# A nanobody against the helix and strand face of an ABM domain

The nanobody in this study covered a surface of an ABM domain-containing protein where helices run beside a β-strand, with hydrophobic side chains lying among charged ones.

Target: MDVSVYTLGIWLVKPGHEDDFVKAWKDMADRTHKDYPGGRGLLMRDRDVPNRFISTGPWASLEQVEQWRASAAFTEGLASVRDIIEHFEPHTLDEAATIG

Starting nanobody: EVQLQASGGGLVQAGGSLRLSCAASRSLSNIFWTGWYRQAPGKQRELVASIFSNGITLYPDSVKGRFAISRDNAENTVYLQMNSLKPEDTAVYYCNTITLSSREFWGQGTQVTVSS

Predicted starting complex, target first:
């Protein structure tokens, strides 16, 4: 598995909608994985700010990220959660170091 | 190198309005996302409005109904209309634009001061 770049999303979810968000994020991630099967996504919940989540996923290239961000998987997925989130902050990251 | 410039800040009385602009120094193609952040002294940076290439806009509850983000592609500019301003909105406001190819650009901040 060749991983060149990571996406990271910071999500602020409307209080009380966290379980609905996790389910909707999972549905969007499953659709993304179907279109880009080499990537494995992770959604993490902030322990200090219970309605804040961080998503991350590995990608083989910036070109794949570009295709995904323009894709129906992303745009329809975002539309499906827009009413239960306050904001989404996107980031694109290079690996700086690894261990193990 | 493309630079973003945030402008339109100033001093305004509570209840007033301001319109901020985030202009690119030259045309940016394939914009994915633009966000407006604010940061007051001693506080963490806060995302207060964002707009995606497909037109979806998002706002935290603290500004929803008072702030509106919009984009003018002909002018390479994203606007933040701020209405019903409160002293709590006092901050330096910054804009950040990300292209579909994941190029990221930050603007210099513009000061907004809301007097009681």
């Amino acid at each position: 598995m060749d991983v060149s770049v990571y996406t990271l999303g910071i999500w602020l979810v409307k209080p009380g909608h966290e379980d609905d968000f996790v389910k909707a994020w999972k549905d969007m991630a499953d659709r993304t994985h179907k279109d880009y099967p080499g990537g494995r996504g992770l959604l993490m919940r902030d322990r200090d700010v219970p309605n804040r989540f961080i998503s991350t996923g590995p990608w083989a290239s910036l070109e794949q990220v570009e295709q995904w961000r323009a894709s129906a998987a992303f745009t329809e997925g975002l539309a499906s959660v827009r009413d239960i989130i306050e904001h989404f902050e996107p980031h694109t990251l290079d690996e700086a170091a690894t261990i193990g | 190198e493309v630079q973003l410039q945030a402008s339109g800040g100033g001093l305004v009385q509570a209840g007033g309005s301001l319109r901020l602009s985030c202009a690119a120094s030259r045309s940016l193609s394939n914009i994915f996302w633009t966000g407006w952040y604010r940061q007051a002294p001693g506080k963490q940076r806060e995302l207060v409005a964002s707009i995606f290439s497909n037109g979806i806009t998002l706002y935290p509850d603290s500004v929803k109904g008072r702030f509106a983000i919009s984009r003018d592609n002909a002018e390479n500019t994203v606007y933040l209309q701020m209405n019903s301003l409160k002293p709590e909105d006092t901050a330096v406001y910054y804009c950040n634009t990300i292209t579909l190819s994941s190029r990221e650009f930050w603007g210099q901040g513009t000061q907004v001061t809301v007097s009681s």

Residues are numbered sequentially along each chain, not by an antibody scheme. The nanobody's CDR1 and CDR3 met the target around Arg69, Phe74, Pro90 and Thr92. CDR2 lay across Leu78, Arg82 and Phe88, and framework residues faced the strand from Glu86 to Glu89.

All structures and effects described here came from calculation, and none was measured experimentally. Each mutant was compared with the parent sequence, meaning the best design up to that point. Swaps always refer to the nanobody.

## 1. S101K + S102E

The mutant S101K + S102E was predicted to bind worse. In CDR3, Ser102 had hydrogen-bonded to the target's Arg69 and Thr92. Glu102 kept the bond to Thr92, formed a salt bridge with Arg69 and reached Leu62, while Lys101 only grazed Glu66. These seemingly reasonable contacts did not explain the loss.

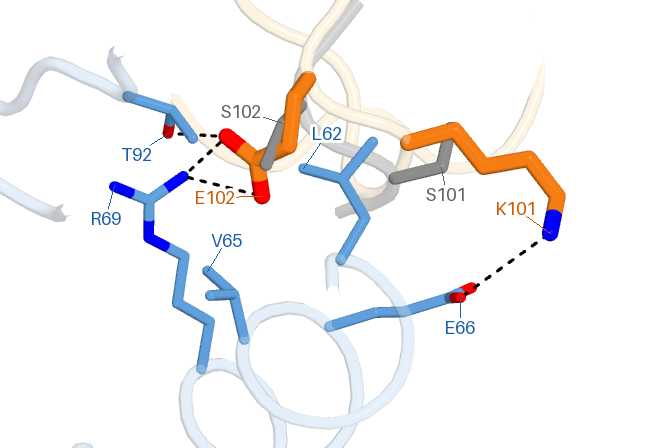
S101K and S102E near Leu62, Glu66, Arg69 and Thr92, with old side chains gray, new ones orange and target residues blue. In every panel, a dashed line is a polar contact in that particular model; the text counts only contacts that most of the models share.

## 2. F32S + N54Y + I98E + L100A

With F32S + N54Y + I98E + L100A, predicted affinity fell sharply, and no reliable complex emerged. Phe32 had rested on the target's Arg69, Phe74 and Pro90, and Leu100 on Glu66 and Arg69, whereas Asn54 and Ile98 were peripheral. Shrinking the hydrophobic side chains was a plausible cause, though no swap was isolated.

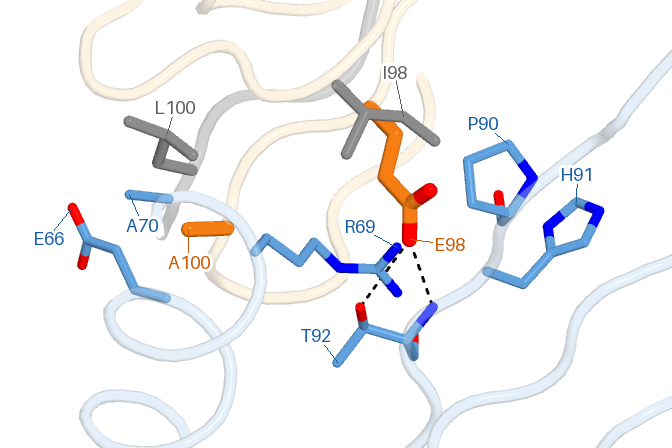
I98E and L100A beside the target's Glu66, Arg69 and Pro90.

## 3. S102D

S102D was strongly disfavored by the calculation. Aspartate maintained the serine's interactions with the target's Thr92 but lost the hydrogen bond to Arg69, and no salt bridge replaced it. The short carboxylate may have paid for shedding water without reaching a compensating charge.

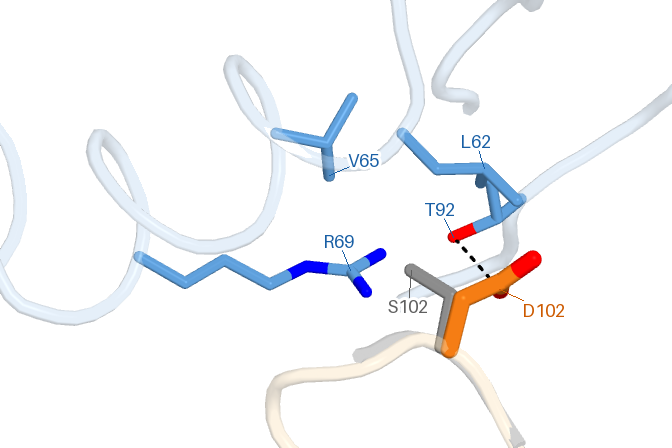
S102D with the target's Arg69 and Thr92.

## 4. I56V + L100I + S101D + S102Q

The combination I56V + L100I + S101D + S102Q was expected to reduce affinity greatly. Val56 no longer reached the target's Ala79, and Ile100 left Arg69 and scarcely met Glu66. Asp101 remained marginal, though near that like-charged glutamate. Gln102 preserved the serine's hydrogen bonding and packed against Leu62, Val65 and Arg69, so thinner packing elsewhere may have contributed to the loss.

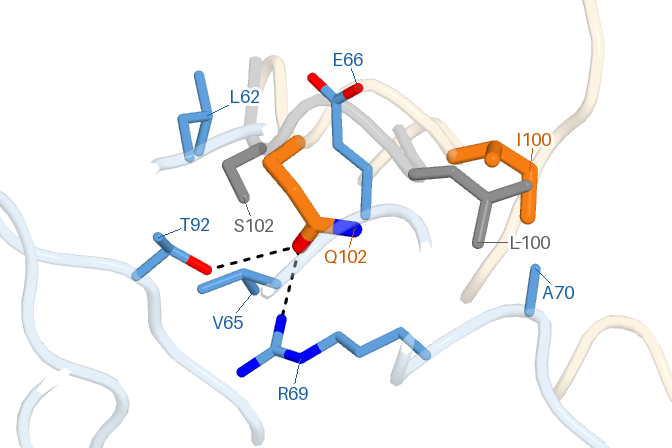
S102Q and L100I near the target's Leu62, Val65, Glu66, Arg69 and Thr92.

## 5. F32H + L58T + Y59Q + T99I

F32H + L58T + Y59Q + T99I was predicted to bind far worse and could not be placed with confidence. Leu58 had covered the target's Arg82, Ile85 and His87, Tyr59 had bonded backbone to backbone with Glu86, and Thr99 had only brushed Arg69. More polar residues at 32 and 58 may have weakened hydrophobic packing.

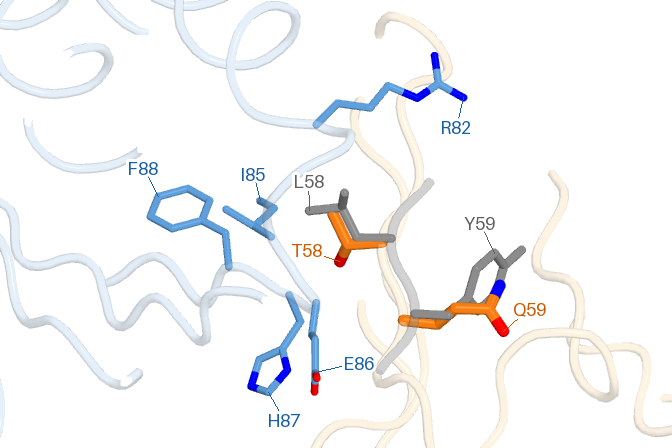
L58T and Y59Q beside the target's Arg82, Ile85, Glu86 and His87.

## 6. F32Y + F52A

Predicted affinity fell for F32Y + F52A. Tyr32 kept the phenylalanine's partners, but Ala52 gave up packing on the target's Phe74 and Phe88 and hardly reached Leu78. Uncovering this hydrophobic patch was the likelier cause, and a new hydrogen bond from the nanobody's Asn54 to the Thr75 backbone apparently did not compensate.

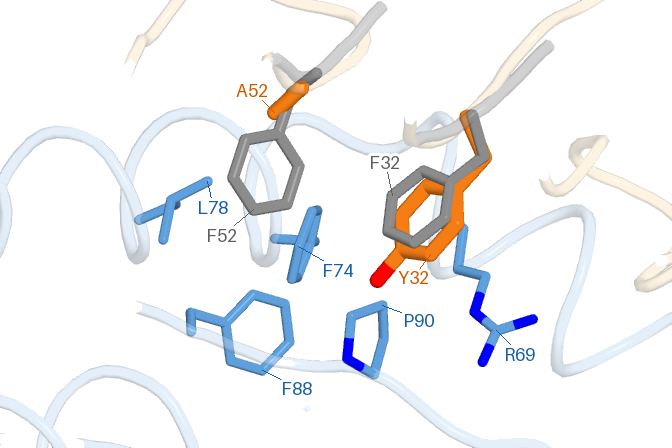
F32Y and F52A against the target's Arg69, Phe74, Leu78, Phe88 and Pro90.

## 7. F32L

The single swap F32L was expected to reduce affinity markedly. Leucine retained the target's Arg69 but lost Phe74 and Pro90, and the neighboring Trp33 lost its hydrogen bond to the target's Phe88 backbone. Hydrophobicity alone seemed insufficient here, probably because a broad, flat ring was needed to span the site.

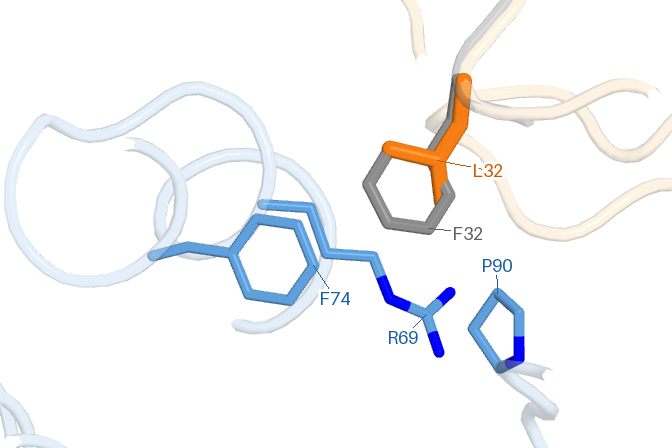
F32L with the target's Arg69, Phe74 and Pro90.

## 8. S50T

S50T left predicted affinity about the same. Ser50 had made no stable contact, and threonine just reached the target's Phe88, while the nanobody's Pro60 slipped off Glu86. The extra methyl group appeared to matter little.

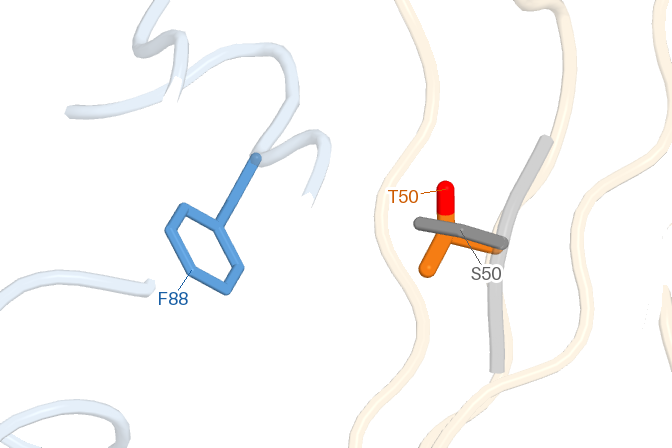
S50T near the target's Phe88.

## 9. I56L + L58I

The calculation disfavored I56L + L58I. Leu56 still lay on the target's Leu78, Ala79 and Arg82, but Ile58 held only Ile85, releasing Arg82 and His87. The nanobody's Thr57 gained hydrogen bonds to Arg82, while Trp33 and Tyr59 lost theirs to the strand backbone. Since these swaps exchanged isomers, side-chain shape was presumably responsible.

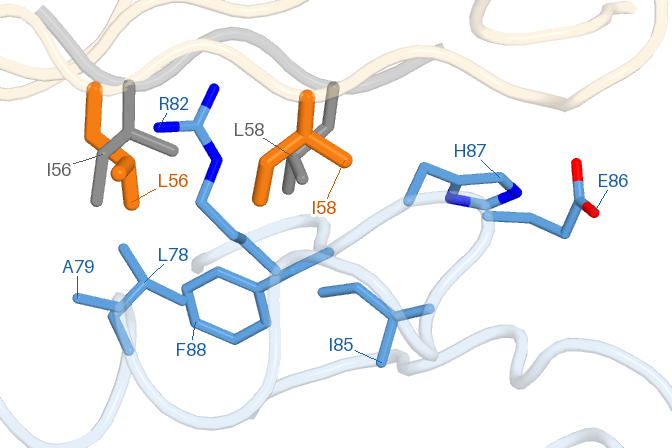
I56L and L58I along the target's Leu78, Ala79, Arg82, Ile85 and His87.

## 10. F32D

F32D caused a large fall in predicted affinity. Asp32 formed a salt bridge with the target's Arg69 but abandoned Phe74 and Pro90. Other contacts shifted too, with the nanobody's Ile56 leaving Ala79 and Arg82. An ion pair seemed a poor substitute for the ring's packing.

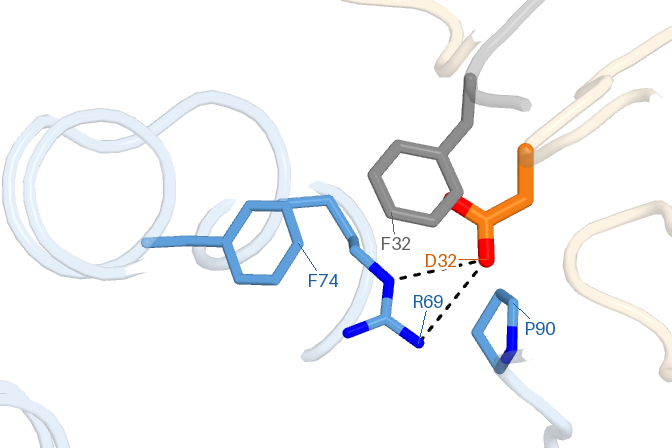
F32D with the target's Arg69, Phe74 and Pro90.

## 11. S102T

The S102T mutant was predicted to bind worse. Threonine packed against the target's Leu62 and Thr92 but made none of the serine's hydrogen bonds. Its methyl group may have turned the hydroxyl away from Arg69 and Thr92.

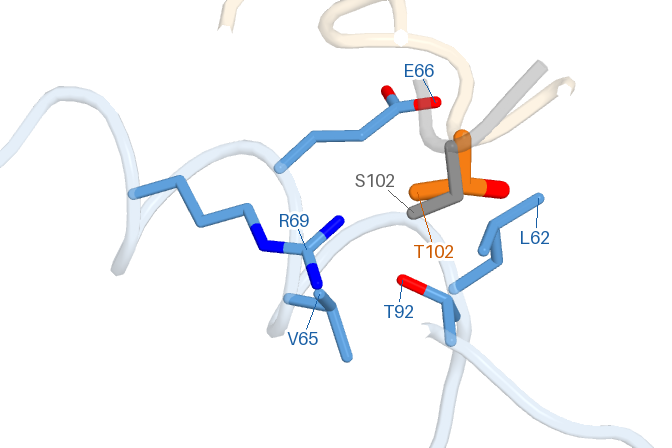
S102T among the target's Leu62, Arg69 and Thr92.

## 12. W33Y + I56L

W33Y + I56L was expected to reduce affinity. Tyr33 stayed on the target's Pro90 without the tryptophan's hydrogen bond to Phe88, Leu56 lost Ala79, and the backbone bond between the nanobody's Tyr59 and Glu86 disappeared. The loss could not be assigned to either swap.

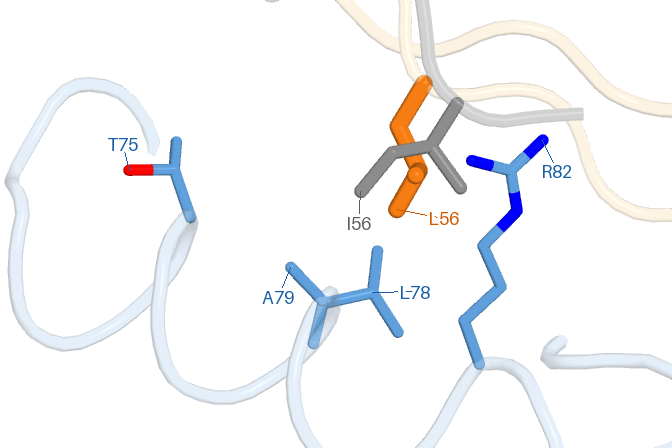
I56L near the target's Leu78, Ala79 and Arg82.

## 13. L100F

L100F was predicted to bind better and became the parent sequence. Leucine had packed on the target's Glu66 and Arg69, whereas phenylalanine packed on Arg69 and Ala70. An aromatic face can lie well against arginine and a small nonpolar neighbor, which may explain the gain.

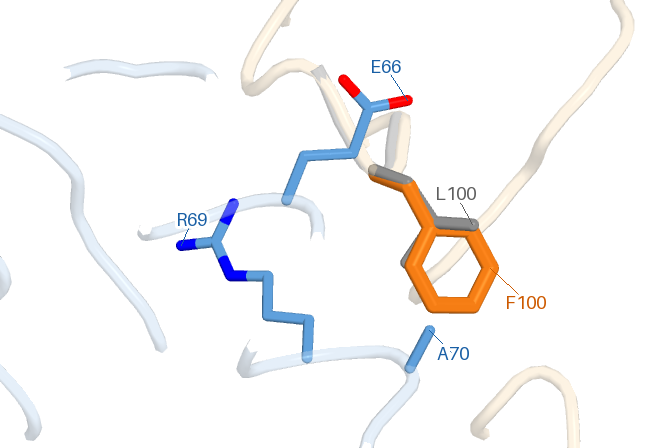
L100F beside the target's Glu66, Arg69 and Ala70.

## 14. F32W + W33F

With F32W + W33F, predicted affinity rose, and both swaps were carried forward. Trp32 occupied the same site on the target's Arg69, Phe74 and Pro90, perhaps covering it more fully. Phe33 kept Pro90, and had no hydrogen bond to forfeit, since Trp33 no longer made one in this parent. The nanobody's Phe100 gained a backbone hydrogen bond to Arg69, while Tyr37 and Ser102 lost their bonds to Glu89 and Thr92, respectively. The credit belonged to the pair.

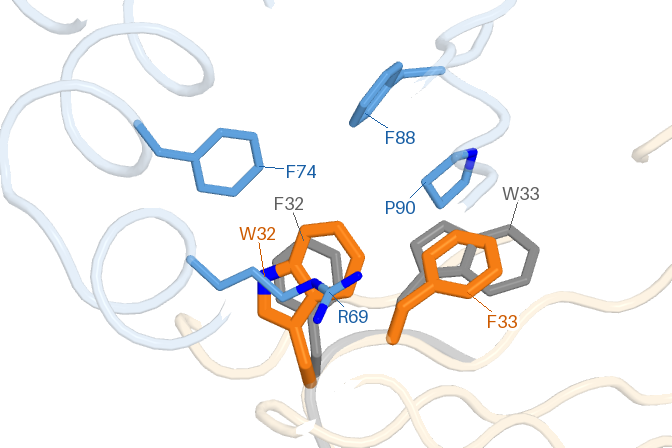
F32W and W33F against the target's Arg69, Phe74, Phe88 and Pro90.

## 15. S53N + G55T

S53N + G55T made no appreciable difference to predicted affinity and was not retained. Neither position had held a steady contact. Asn53 bonded to the target's Arg69 backbone and Thr55 skimmed Thr75 and Arg82, but the backbone bond from the nanobody's Tyr59 to Glu86 was lost. Gains and losses may have cancelled.

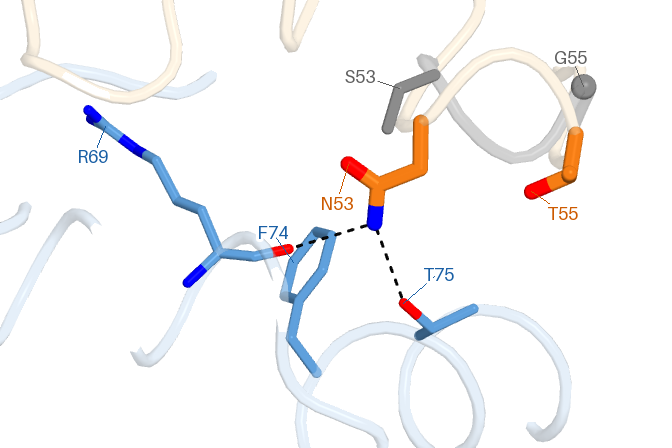
S53N and G55T near the target's Arg69, Phe74 and Thr75.

## 16. W32V + Y59K

The calculation heavily disfavored W32V + Y59K and found no dependable binding mode. Tyr59 had bonded to the target's Glu86 through its backbone, which lysine could also supply. Removal of the ring at 32 was the stronger suspect, in line with F32L and F32D.

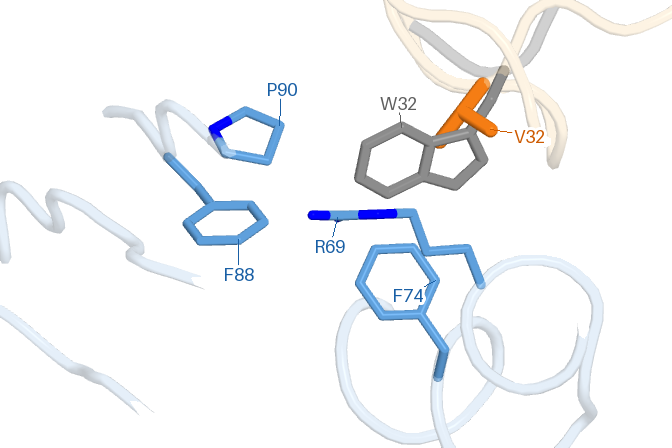
W32V with the target's Arg69, Phe74, Phe88 and Pro90.

## 17. N30K + N54E + R103G + E104N

N30K + N54E + R103G + E104N was expected to enhance affinity, and all four swaps entered the parent sequence. Glu54 packed on the target's Thr75, which Asn54 had only grazed. The other positions made no lasting contact before or after. Glutamate's longer reach may have helped, but indirect effects on loop shape or charge were also possible.

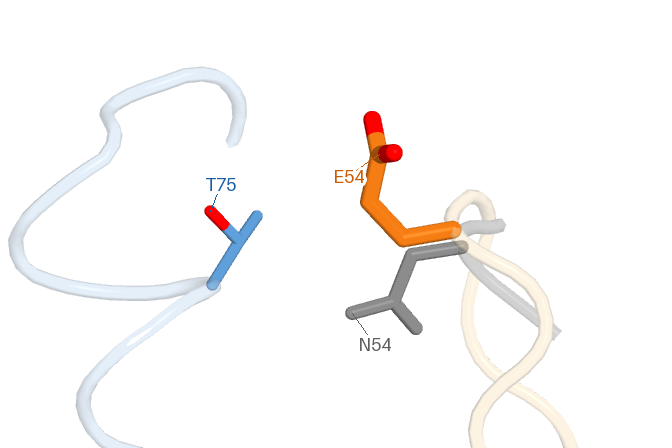
N54E beside the target's Thr75.

## 18. F33D + L58K

For F33D + L58K, predicted affinity dropped steeply, with no trustworthy model of the complex. Phe33 had packed on the target's Pro90, and Leu58 on Arg82, Ile85 and His87. Both swaps put charge where nonpolar packing had been, and Lys58 may also have repelled Arg82.

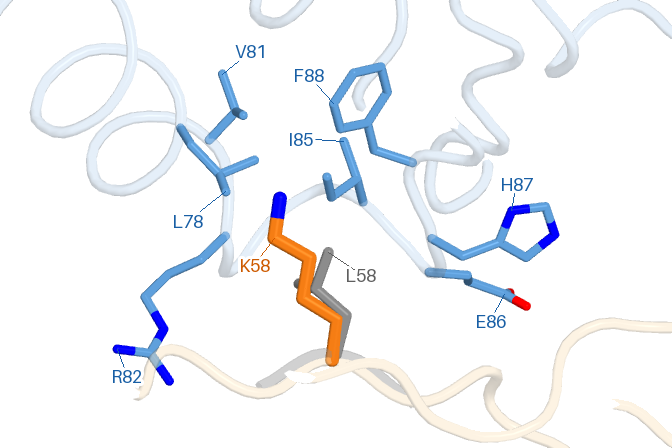
L58K, laid onto the earlier design's pose, near the target's Arg82, Ile85 and His87.

## 19. Y59R

Y59R was neutral in the calculation and was not kept. Tyr59 lay only at the fringe of the target's Glu86 in this parent. Arg59 restored the backbone hydrogen bond but formed no salt bridge, suggesting that its side chain contributed little.

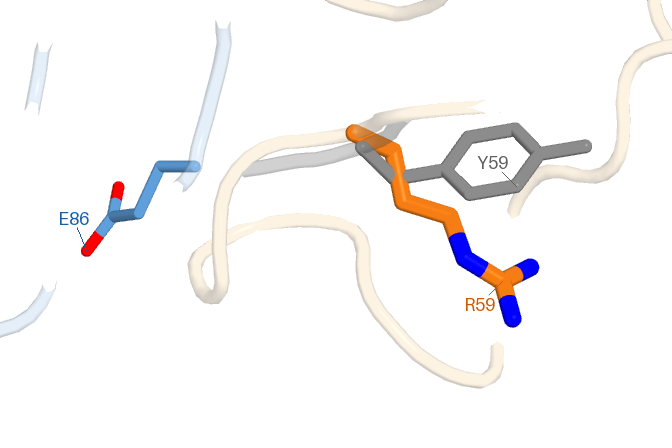
Y59R beside the target's Glu86.

## What the target favored

The best design was mutant 17, which combined N30K + F32W + W33F + N54E + L100F + R103G + E104N. It gave a confidently modelled interface and was predicted to bind far better than the starting nanobody.

Final nanobody: EVQLQASGGGLVQAGGSLRLSCAASRSLSKIWFTGWYRQAPGKQRELVASIFSEGITLYPDSVKGRFAISRDNAENTVYLQMNSLKPEDTAVYYCNTITFSSGNFWGQGTQVTVSS

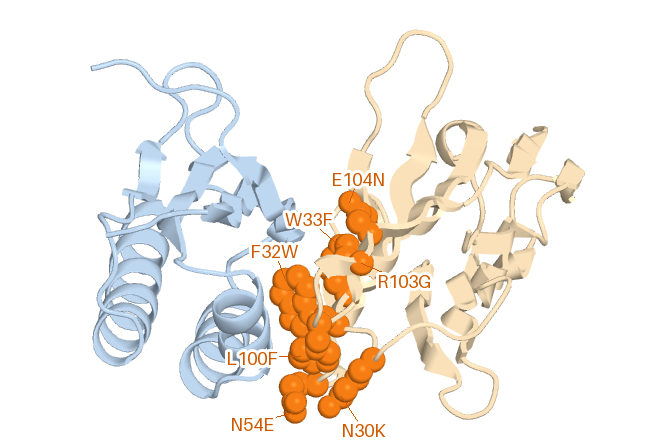
The final complex, with the target pale blue, the nanobody pale orange and side chains that differ from the start as orange spheres.

The predictions favored aromatic cover of the target's Arg69, Phe74 and Pro90. This meant a large ring at nanobody position 32, best as tryptophan paired with Phe33, and phenylalanine at 100 against Arg69 and Ala70. In CDR2, they favored keeping Phe52 on Phe74, Leu78 and Phe88, Ile56 on Leu78, Ala79 and Arg82, and Leu58 on Arg82, Ile85 and His87, although these positions were changed only alongside others. No replacement improved on serine at 102, whose small hydroxyl bonded to Arg69. Glu54 on Thr75 was favored as part of a group.

The calculations argued against aliphatic or charged residues at 32, against acidic or branched residues at 102, and against mutants that shrank or added charge to the hydrophobic contacts. New salt bridges to Arg69 did not bring a predicted gain, and the conservative swap at 50 and arginine at 59 were merely tolerated.